Mutations in an antibody Fv against an Actinomycetes helix-turn-helix protein

The target is a helix-turn-helix protein from Actinomycetes, or possibly one domain of it.

Target sequence: MPIRRDAADTQRQERWAATRARVGSNVRRLRLEADLTQEALALESGLSRNHLIELEHGRRGVLFERLEDLAVVLGVPASTLLD

Starting Fv, with heavy chain (HC) and light chain (LC) each numbered sequentially: VH: EVQLVESGGGLVQPGGSLRLSCAASGFTFSLWAMNWVRQAPGKGLEWVGEILNKQLGGTTHYAESVKGRFTISRDDSKNSLYLQMNSLKTEDTAVYYCARLLHRMSRGERILMGFSPWGQGTTVTVSS VL: DIVMTQTPLSLSVTPGQPASISCKSSQSLLDSNGINYLNWVLQKPGQSPQRLIYEASNRASGVPDRFSGSGSGTDFTLKISRVEAEDVGVYYCMQSLRGYTFGQGTKLEIK

Predicted complex (target, then binder):
């Protein structure tokens, strides 16, 4: 087992999962604060409903440009979604 | 969870002043426009005024019946909304509610979605 | 100012029966995006107001599906398909197109 290379890959996957969870949690929180359905937010931001559901659960990421689309609909700076 | 709690109501004589507070919790207060709505005894609801969130300029707007006498302010660091009432009249007697204005943005347009939540209200009685 | 007129001002309904409340505005509440800036608010006895319907027909979170809103422009209706005891209170329509103006309220009672 190439321990050093496997450890670096594991650390990267952990950071990516943590980032997806944080972004997903922030999107869900702000959507619920606005009393928007996942369907409504997806429609207004240009994501598919399934992509938004997966995004909120932390199972799927988004391109940086899509993060801006979500932020615009939610009325926040894009940086808020990364906090 | 999402909660607004008003305080500061009481009995005051005509011409007097009173300051109401509204404490917010359970949501990101700084992102939302906030409003005061009042209800005179046995009467319906009457909008008093609003203060926009900072991103929208933080401006205030008032019903004509209170303009020049009432001042709305907010302190986002304390999650608090305030209503300063001066030159009070007997017709200002009411339960005063704070309420959050819900909105969404759609391609640069702000779409209003009504008031939620409302606080439990605080009673102001203006009487000699 | 946009004037909001509700009818009836009082309504007494047998449990399980439908109820209907009308709200008329002095000006159209329909914007160029096809959105009607009409809201319905319920104030139960001894409680603060609560949001029911926004944009004429969208139920707020937690509002039972027996509540439905309809209408466009100047004429709007709130319907309750089967009135329950917990539905008692005063129902207000409110426009949010230009400032905020409430109707006079409709008191719903059981019996």
């Amino acid at each position: 087992m190439p321990i050093r290379r496997d450890a670096a890959d594991t650390q990267r996957q952990e950071r990516w999962a943590a980032t997806r969870a944080r972004v997903g949690s922030n999107v869900r929180r702000l959507r619920l604060e606005a009393d928007l359905t996942q369907e409504a937010l997806a429609l207004e931001s240009g994501l598919s409903r399934n992509h938004l559901i997966e995004l909120e659960h932390g199972r799927r990421g988004v391109l940086f440009e899509r993060l801006e689309d979500l932020a615009v609909v939610l009325g926040v700076p894009a940086s808020t979604l990364l906090d | 969870e999402v909660q607004l709690v008003e305080s500061g109501g009481g009995l005051v004589q005509p011409g007097g002043s009173l300051r109401l507070s509204c404490a917010a919790s359970g949501f990101t207060f700084s992102l939302w426009a906030m409003n005061w709505v009042r209800q005179a005894p046995g009467k319906g609801l009457e909008w008093v005024g609003e203060i926009l969130n900072k991103q929208l300029g933080g401006t205030t707007h008032y019903a004509e019946s209170v303009k020049g006498r009432f001042t709305i302010s907010r302190d986002d660091s304390k999650n608090s909304l305030y209503l300063q009432m001066n030159s009070l009249k007997t017709e200002d007697t009411a339960v005063y509610y704070c309420a959050r204005l819900l909105h969404r943005m759609s391609r640069g347009e702000r779409i209003l979605m009504g008031f939620s939540p409302w606080g439990q209200g605080t009673t102001v009685t203006v009487s000699s | 100012d946009i004037v909001m007129t509700q009818t009836p001002l009082s309504l007494s309904v047998t449990p399980g029966q439908p109820a209907s409340i009308s709200c008329k505005s002095s000006q159209s509440l329909l914007d160029s995006n096809g959105i009607n800036y009409l809201n319905w608010v319920l104030q139960k006895p001894g409680q603060s107001p609560q949001r029911l319907i926004y944009e004429a027909s969208n139920r707020a979170s937690g509002v039972p599906d027996r509540f439905s809103g309809s209408g466009s422009g100047t004429d709007f209706t709130l319907k309750i398909s089967r009135v329950e005891a917990e539905d008692v209170g005063v129902y207000y329509c409110m426009q949010s197109l230009r400032g905020y103006t409430f109707g006079q309220g409709t008191k719903l009672e059981i019996k």

All complexes here are computed models, and all binding outcomes are predicted from them rather than measured.

1. HC Leu102Glu, Met105Thr and Ser106Thr, all in CDR-H3, are together predicted to be damaging. In the starting design, HC Leu102 rests against target Ala34, HC Met105 covers target Val72 and Val73 while pairing backbones with the latter, and HC Ser106 hydrogen-bonds to target Glu44. The variant cannot be placed reliably on the target. Putting a charge and a short polar side chain against nonpolar residues may be costly, but the mutations are not tested separately.

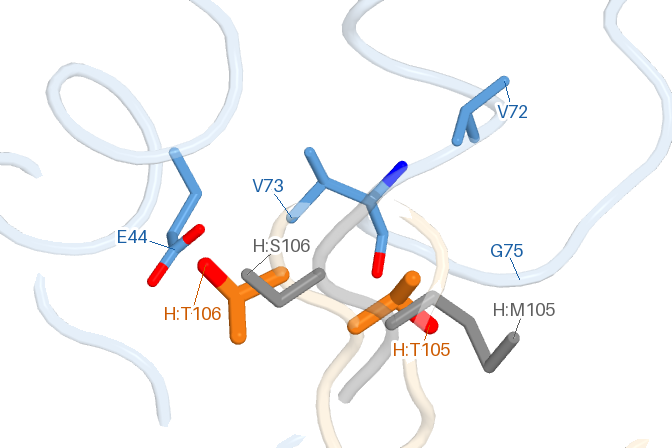
HC Met105Thr and Ser106Thr are overlaid on the parent's pose near target Glu44, Val72 and Val73, with old side chains gray, new ones orange and target residues blue. Here and below, any dashes link polar atoms that lie close in one sampled model; the text counts only contacts that most of the models share.

2. HC Phe27Ile, in CDR-H1, is predicted to be advantageous. Isoleucine lies against target Glu33, as phenylalanine does, and HC Leu102 picks up a contact with target Asp35. The smaller, branched side chain may let the loops settle more comfortably, although the contacts offer little explanation. This variant becomes the parent sequence.

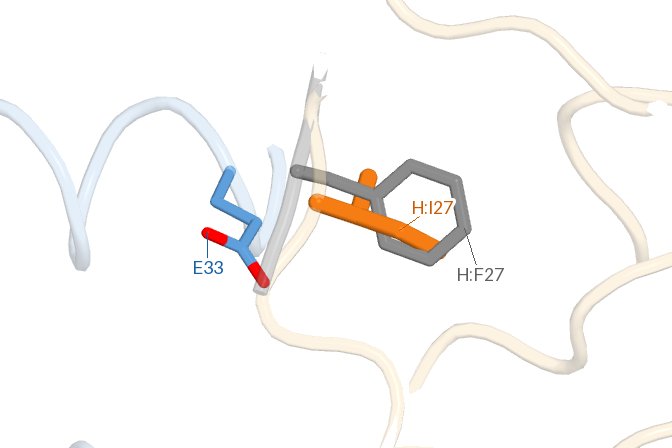
HC Phe27Ile is shown beside target Glu33.

3. Pairing HC Thr28His in CDR-H1 with HC Arg107Asn in CDR-H3 is predicted to be strongly damaging. In the parent, HC Thr28 hydrogen-bonds to target Glu33 through both side chain and backbone, whereas HC Arg107 only grazes target Glu44. The variant has no dependable pose. Replacing the more engaged threonine with a bulkier ring is the likelier cause, though that remains an inference.

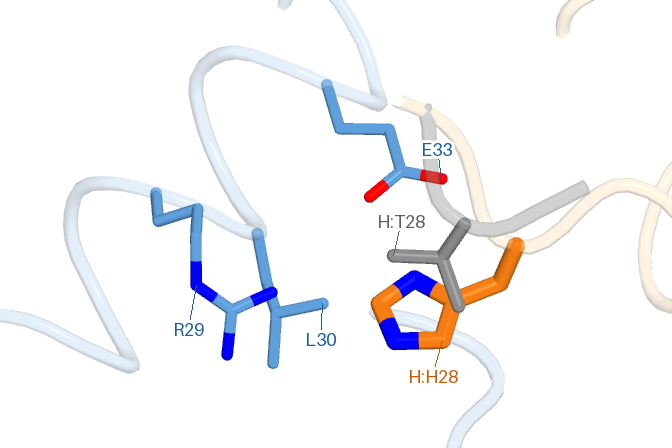
HC Thr28His is shown with target Arg29, Leu30 and Glu33.

4. HC Leu31Tyr, alone in CDR-H1, is predicted to be strongly damaging. The leucine makes a nonpolar contact with target Val76. With the larger, hydroxyl-bearing ring in its place, the modeled complex is too uncertain for contacts to explain the result. The parent sequence keeps leucine.

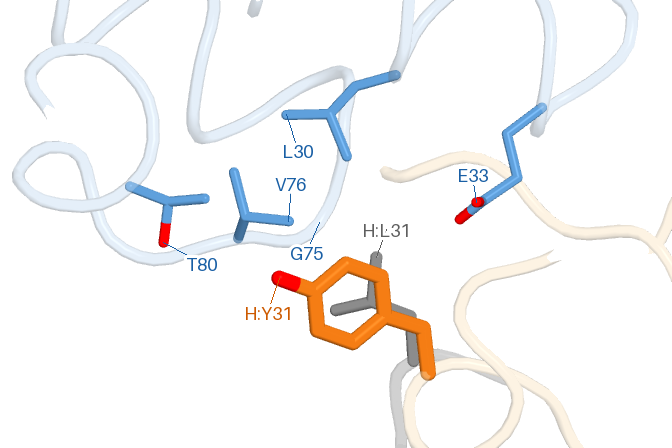
HC Leu31Tyr is shown near target Gly75, Val76 and Thr80.

5. The variant with HC Trp32Tyr in CDR-H1 and HC Gln55Ser in CDR-H2 is predicted to be damaging. Tyrosine preserves the tryptophan's hydrogen bond and packing with target Glu33 but loses its contact with target Ala34. HC Ser55 lacks the glutamine's faint contact with target Gly75, and HC Leu102 no longer lies against target Asp35. The smaller ring may cover this helix less well than an indole, though the serine could also contribute.

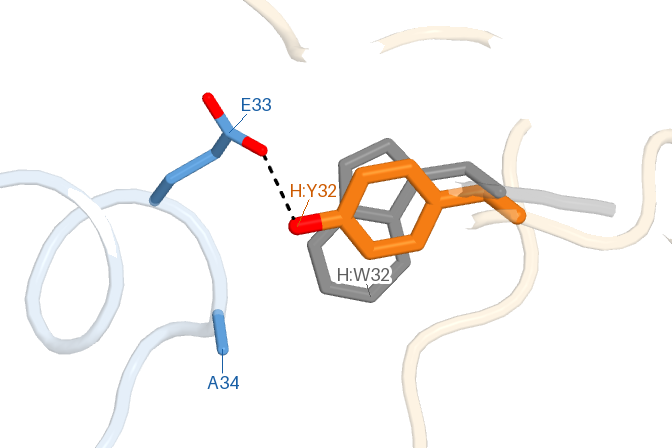
HC Trp32Tyr is shown against target Glu33 and Ala34.

6. Combining HC Thr28His, HC Ser106Tyr and LC Ser61Asn is predicted to be severely damaging. Each mutation replaces a small hydroxyl side chain that makes a hydrogen bond: HC Thr28 to target Glu33, HC Ser106 to target Glu44, and LC Ser61, in CDR-L2, to target Asp35. Larger groups may not reproduce these short-range bonds to carboxylates, but there is no trustworthy pose to check. Histidine at HC 28 is shared with variant 3, and neither variant isolates it.

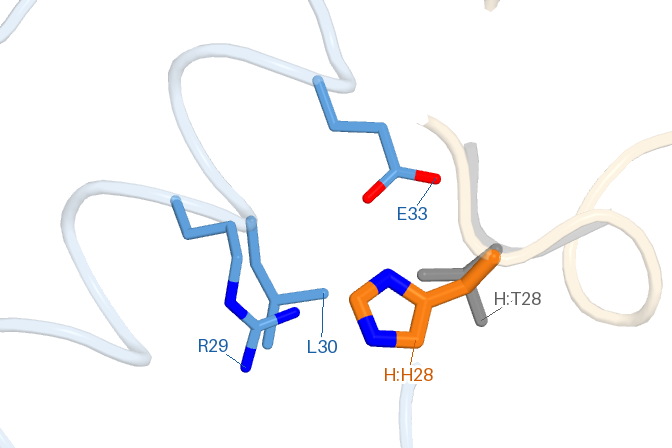
HC Thr28His appears alongside target Arg29, Leu30 and Glu33.

7. HC Leu31Tyr, together with HC Arg100Lys and Ser106Arg in CDR-H3, is predicted to be strongly advantageous. HC Tyr31 keeps the contact with target Val76, extends over target Pro77 and Thr80, and hydrogen-bonds to that threonine. HC Lys100 preserves the arginine's hydrogen bond to the backbone of target Glu33. HC Arg106 replaces a neutral hydrogen bond to target Glu44 with a salt bridge. Relative to the parent, HC Arg104 also gains packing and a salt bridge with that glutamate, and HC Thr28 gains a hydrogen bond to target Arg29, while LC Ser61 loses one to target Asp35. Since the same tyrosine is strongly damaging alone in variant 4, its effect appears to depend on one or both accompanying mutations. Perhaps two arginines at target Glu44 steady a pose in which the ring fits. All three mutations enter the parent sequence.

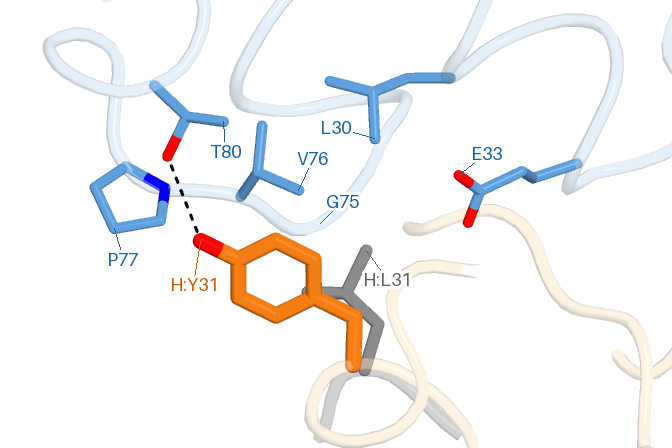
HC Leu31Tyr is shown with target Val76, Pro77 and Thr80.

8. HC His103Gln, in CDR-H3, is predicted to be tolerated, leaving binding about the same. Histidine only brushes target Ala34 and Leu74, and glutamine retains the light touch on the alanine. This side chain seems to contribute little to the interface. The parent sequence keeps histidine.

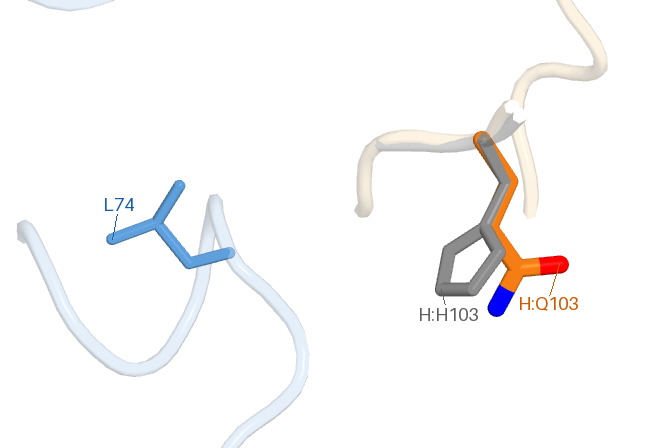
HC His103Gln is shown near target Leu74.

9. HC Arg104Ser and Met105Phe, with LC Ala60Gln in CDR-L2, are predicted to be strongly damaging. In the parent, HC Arg104 lies against target Leu36 and forms a salt bridge with target Glu44, HC Met105 engages target Val73, and LC Ala60 scarcely reaches target Asp35. No reliable complex emerges for the variant. Serine has neither the reach nor the charge of arginine, which makes it a plausible cause without clearing the other mutations.

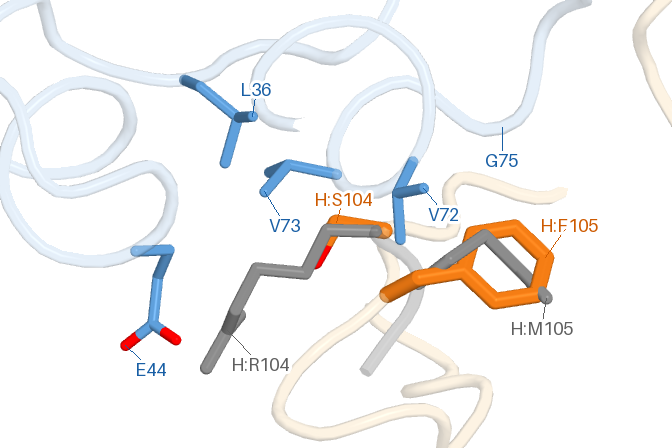
HC Arg104Ser and Met105Phe are shown with target Leu36, Glu44, Val72 and Val73.

10. The combination of HC Thr28Asp, Lys100Arg and His103Glu is predicted to be severely damaging. In the parent, HC Thr28 hydrogen-bonds to target Arg29 and Glu33, HC Lys100 bonds to that glutamate's backbone, and HC His103 is peripheral. The variant's placement is uncertain, so its contacts cannot be read. Two added carboxylates may together suit this acidic site poorly, but no single mutation can be blamed.

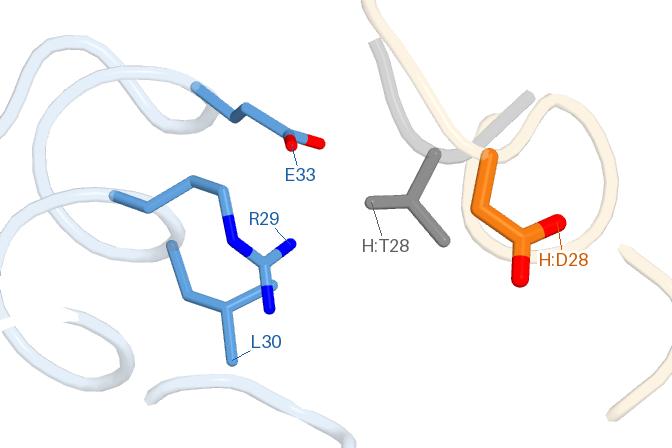
HC Thr28Asp is overlaid on the parent's pose beside target Arg29, Leu30 and Glu33.

11. HC Ser30Ile in CDR-H1 and HC Met105Tyr in CDR-H3 are jointly predicted to be advantageous. Neither residue at HC 30 makes a lasting target contact. HC Tyr105 retains the backbone hydrogen bond and packing with target Val73 and adds contact with target Gly75. Glycine leaves its backbone exposed, offering a surface on which a flat ring can rest. This points to the tyrosine, although an indirect effect of the isoleucine is possible. Both mutations join the parent sequence.

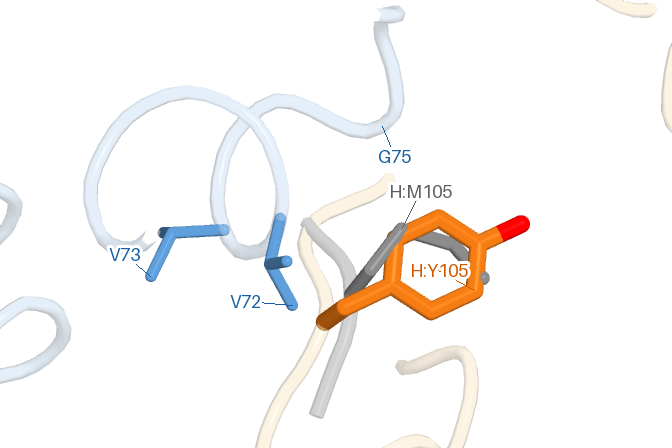
HC Met105Tyr is shown against target Val72, Val73 and Gly75.

12. On its own, HC Thr28Asp is predicted to be tolerated, with no clear change. Aspartate trades the threonine's side-chain hydrogen bonds for a salt bridge to target Arg29 and packing against target Leu30 and Glu33, keeping the backbone hydrogen bond to the latter. It also brings a negative charge close to that glutamate, so attraction and repulsion may roughly cancel. This suggests that aspartate alone does not explain variant 10, though the parents differ. Threonine is retained.

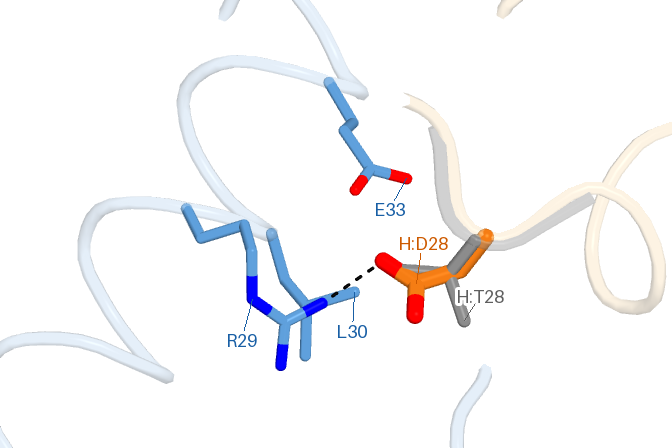
HC Thr28Asp is shown among target Arg29, Leu30 and Glu33.

13. HC Arg106Asn is predicted to be damaging. Asparagine still touches target Glu44, but the shorter, neutral amide cannot form the salt bridge. As a single mutation, it supports the inference that a long, positively charged side chain is useful here.

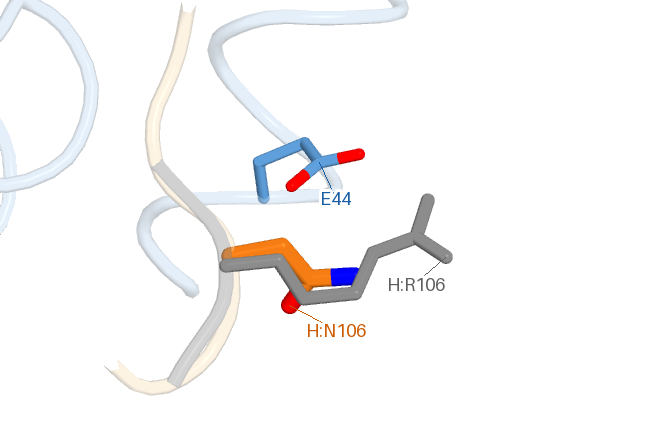
HC Arg106Asn is shown beside target Glu44.

14. Together, HC Trp32Tyr and Arg106Lys are predicted to be strongly damaging. HC Tyr32 again holds target Glu33 and loses target Ala34. HC Lys106 touches target Glu44 without forming a salt bridge, and HC Arg104 loses both its packing and its salt bridge there. Positive charge alone may be insufficient: arginine's broad guanidinium group can meet a carboxylate in ways that lysine's amine cannot. Each mutation's share of the loss is unresolved.

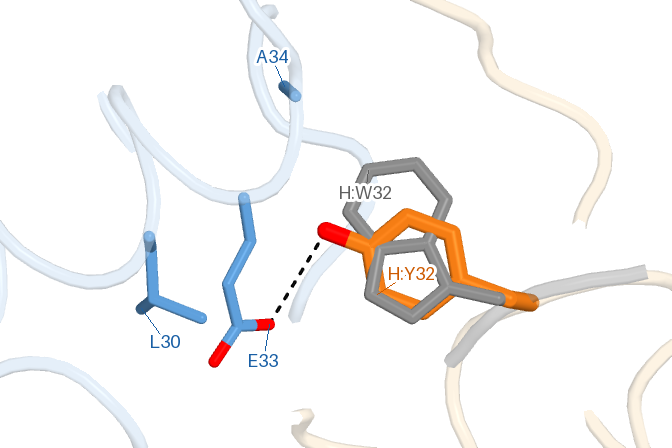
HC Trp32Tyr is shown with target Leu30, Glu33 and Ala34.

15. HC Gly26Pro, in CDR-H1, is predicted to be damaging. The glycine's marginal contact with target Glu33 disappears. Nearby, HC Thr28 gains packing against that glutamate but loses its backbone hydrogen bond to it, along with its hydrogen bond to target Arg29. Proline's constrained backbone probably reshapes the loop that positions the threonine.

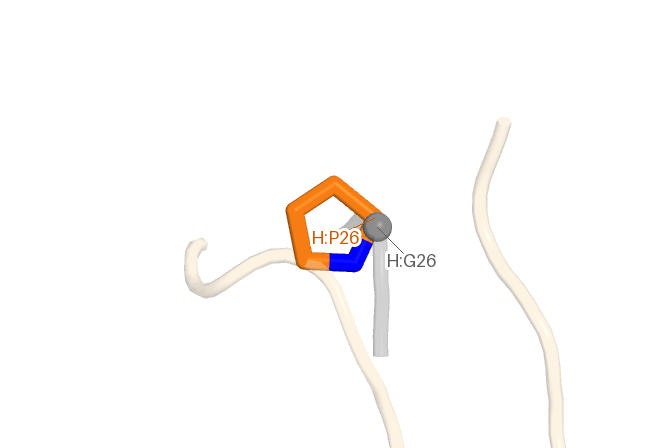
HC Gly26Pro is shown with no target residue close enough to draw.

16. The variant carrying HC Gln55Thr, HC Arg106Tyr and LC Tyr37Arg is predicted to be severely damaging. In the parent, HC Gln55 skims target Gly75, Val76 and Pro77, HC Arg106 pairs with target Glu44, and LC Tyr37, in CDR-L1, has no persistent target contact. The variant yields no convincing pose. Losing the arginine's salt bridge would be consistent with variant 13, and the other mutations may add to the cost.

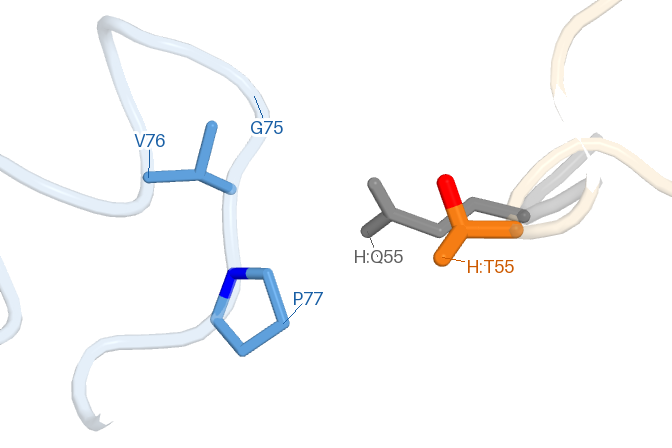
HC Gln55Thr is overlaid on the parent's pose near target Gly75, Val76 and Pro77.

The best design overall is variant 11, which carries HC Phe27Ile, Ser30Ile, Leu31Tyr, Arg100Lys, Met105Tyr and Ser106Arg with an unchanged LC. Its interface is modeled with confidence, and it is predicted to bind far better than the starting design.

Final sequence: VH: EVQLVESGGGLVQPGGSLRLSCAASGITFIYWAMNWVRQAPGKGLEWVGEILNKQLGGTTHYAESVKGRFTISRDDSKNSLYLQMNSLKTEDTAVYYCAKLLHRYRRGERILMGFSPWGQGTTVTVSS VL: DIVMTQTPLSLSVTPGQPASISCKSSQSLLDSNGINYLNWVLQKPGQSPQRLIYEASNRASGVPDRFSGSGSGTDFTLKISRVEAEDVGVYYCMQSLRGYTFGQGTKLEIK

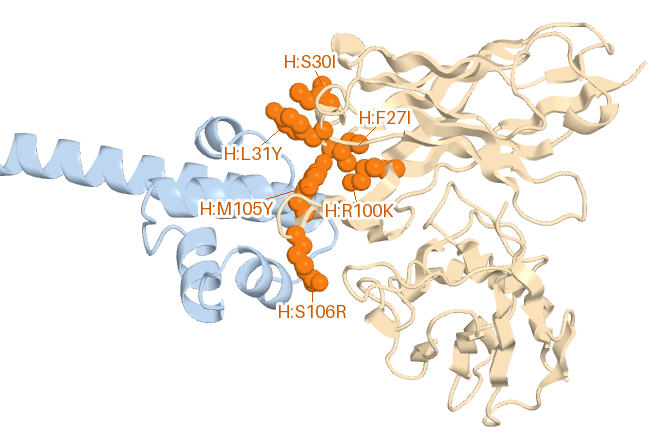
The whole final complex is shown with the target pale blue, the binder pale orange and side chains that differ from the start as orange spheres.

The predictions favor a binder that engages the target's acidic residues and covers the nonpolar surface beside them. Around target Glu33 and Ala34, they favor isoleucine over phenylalanine at HC 27, a small polar residue such as threonine or aspartate at HC 28, tryptophan at HC 32 and a long hydrogen-bond donor at HC 100. At target Glu44, they favor arginines at both HC 104 and 106. Along target Val73 to Thr80, they favor tyrosines at HC 105 and 31, the latter only as seen alongside HC Lys100 and Arg106. HC Leu102 and Met113 supply nonpolar cover for target Ala34 and Leu36, while LC Arg51 and the backbone of LC Ser61 hold target Asp35, though none of these positions is tested alone.

The predictions disfavor proline at HC 26 and giving up arginine at HC 106. On the less direct evidence of combined mutations, they also disfavor histidine at HC 28, a smaller ring at HC 32, serine at HC 104 and added acidic residues in CDR-H3.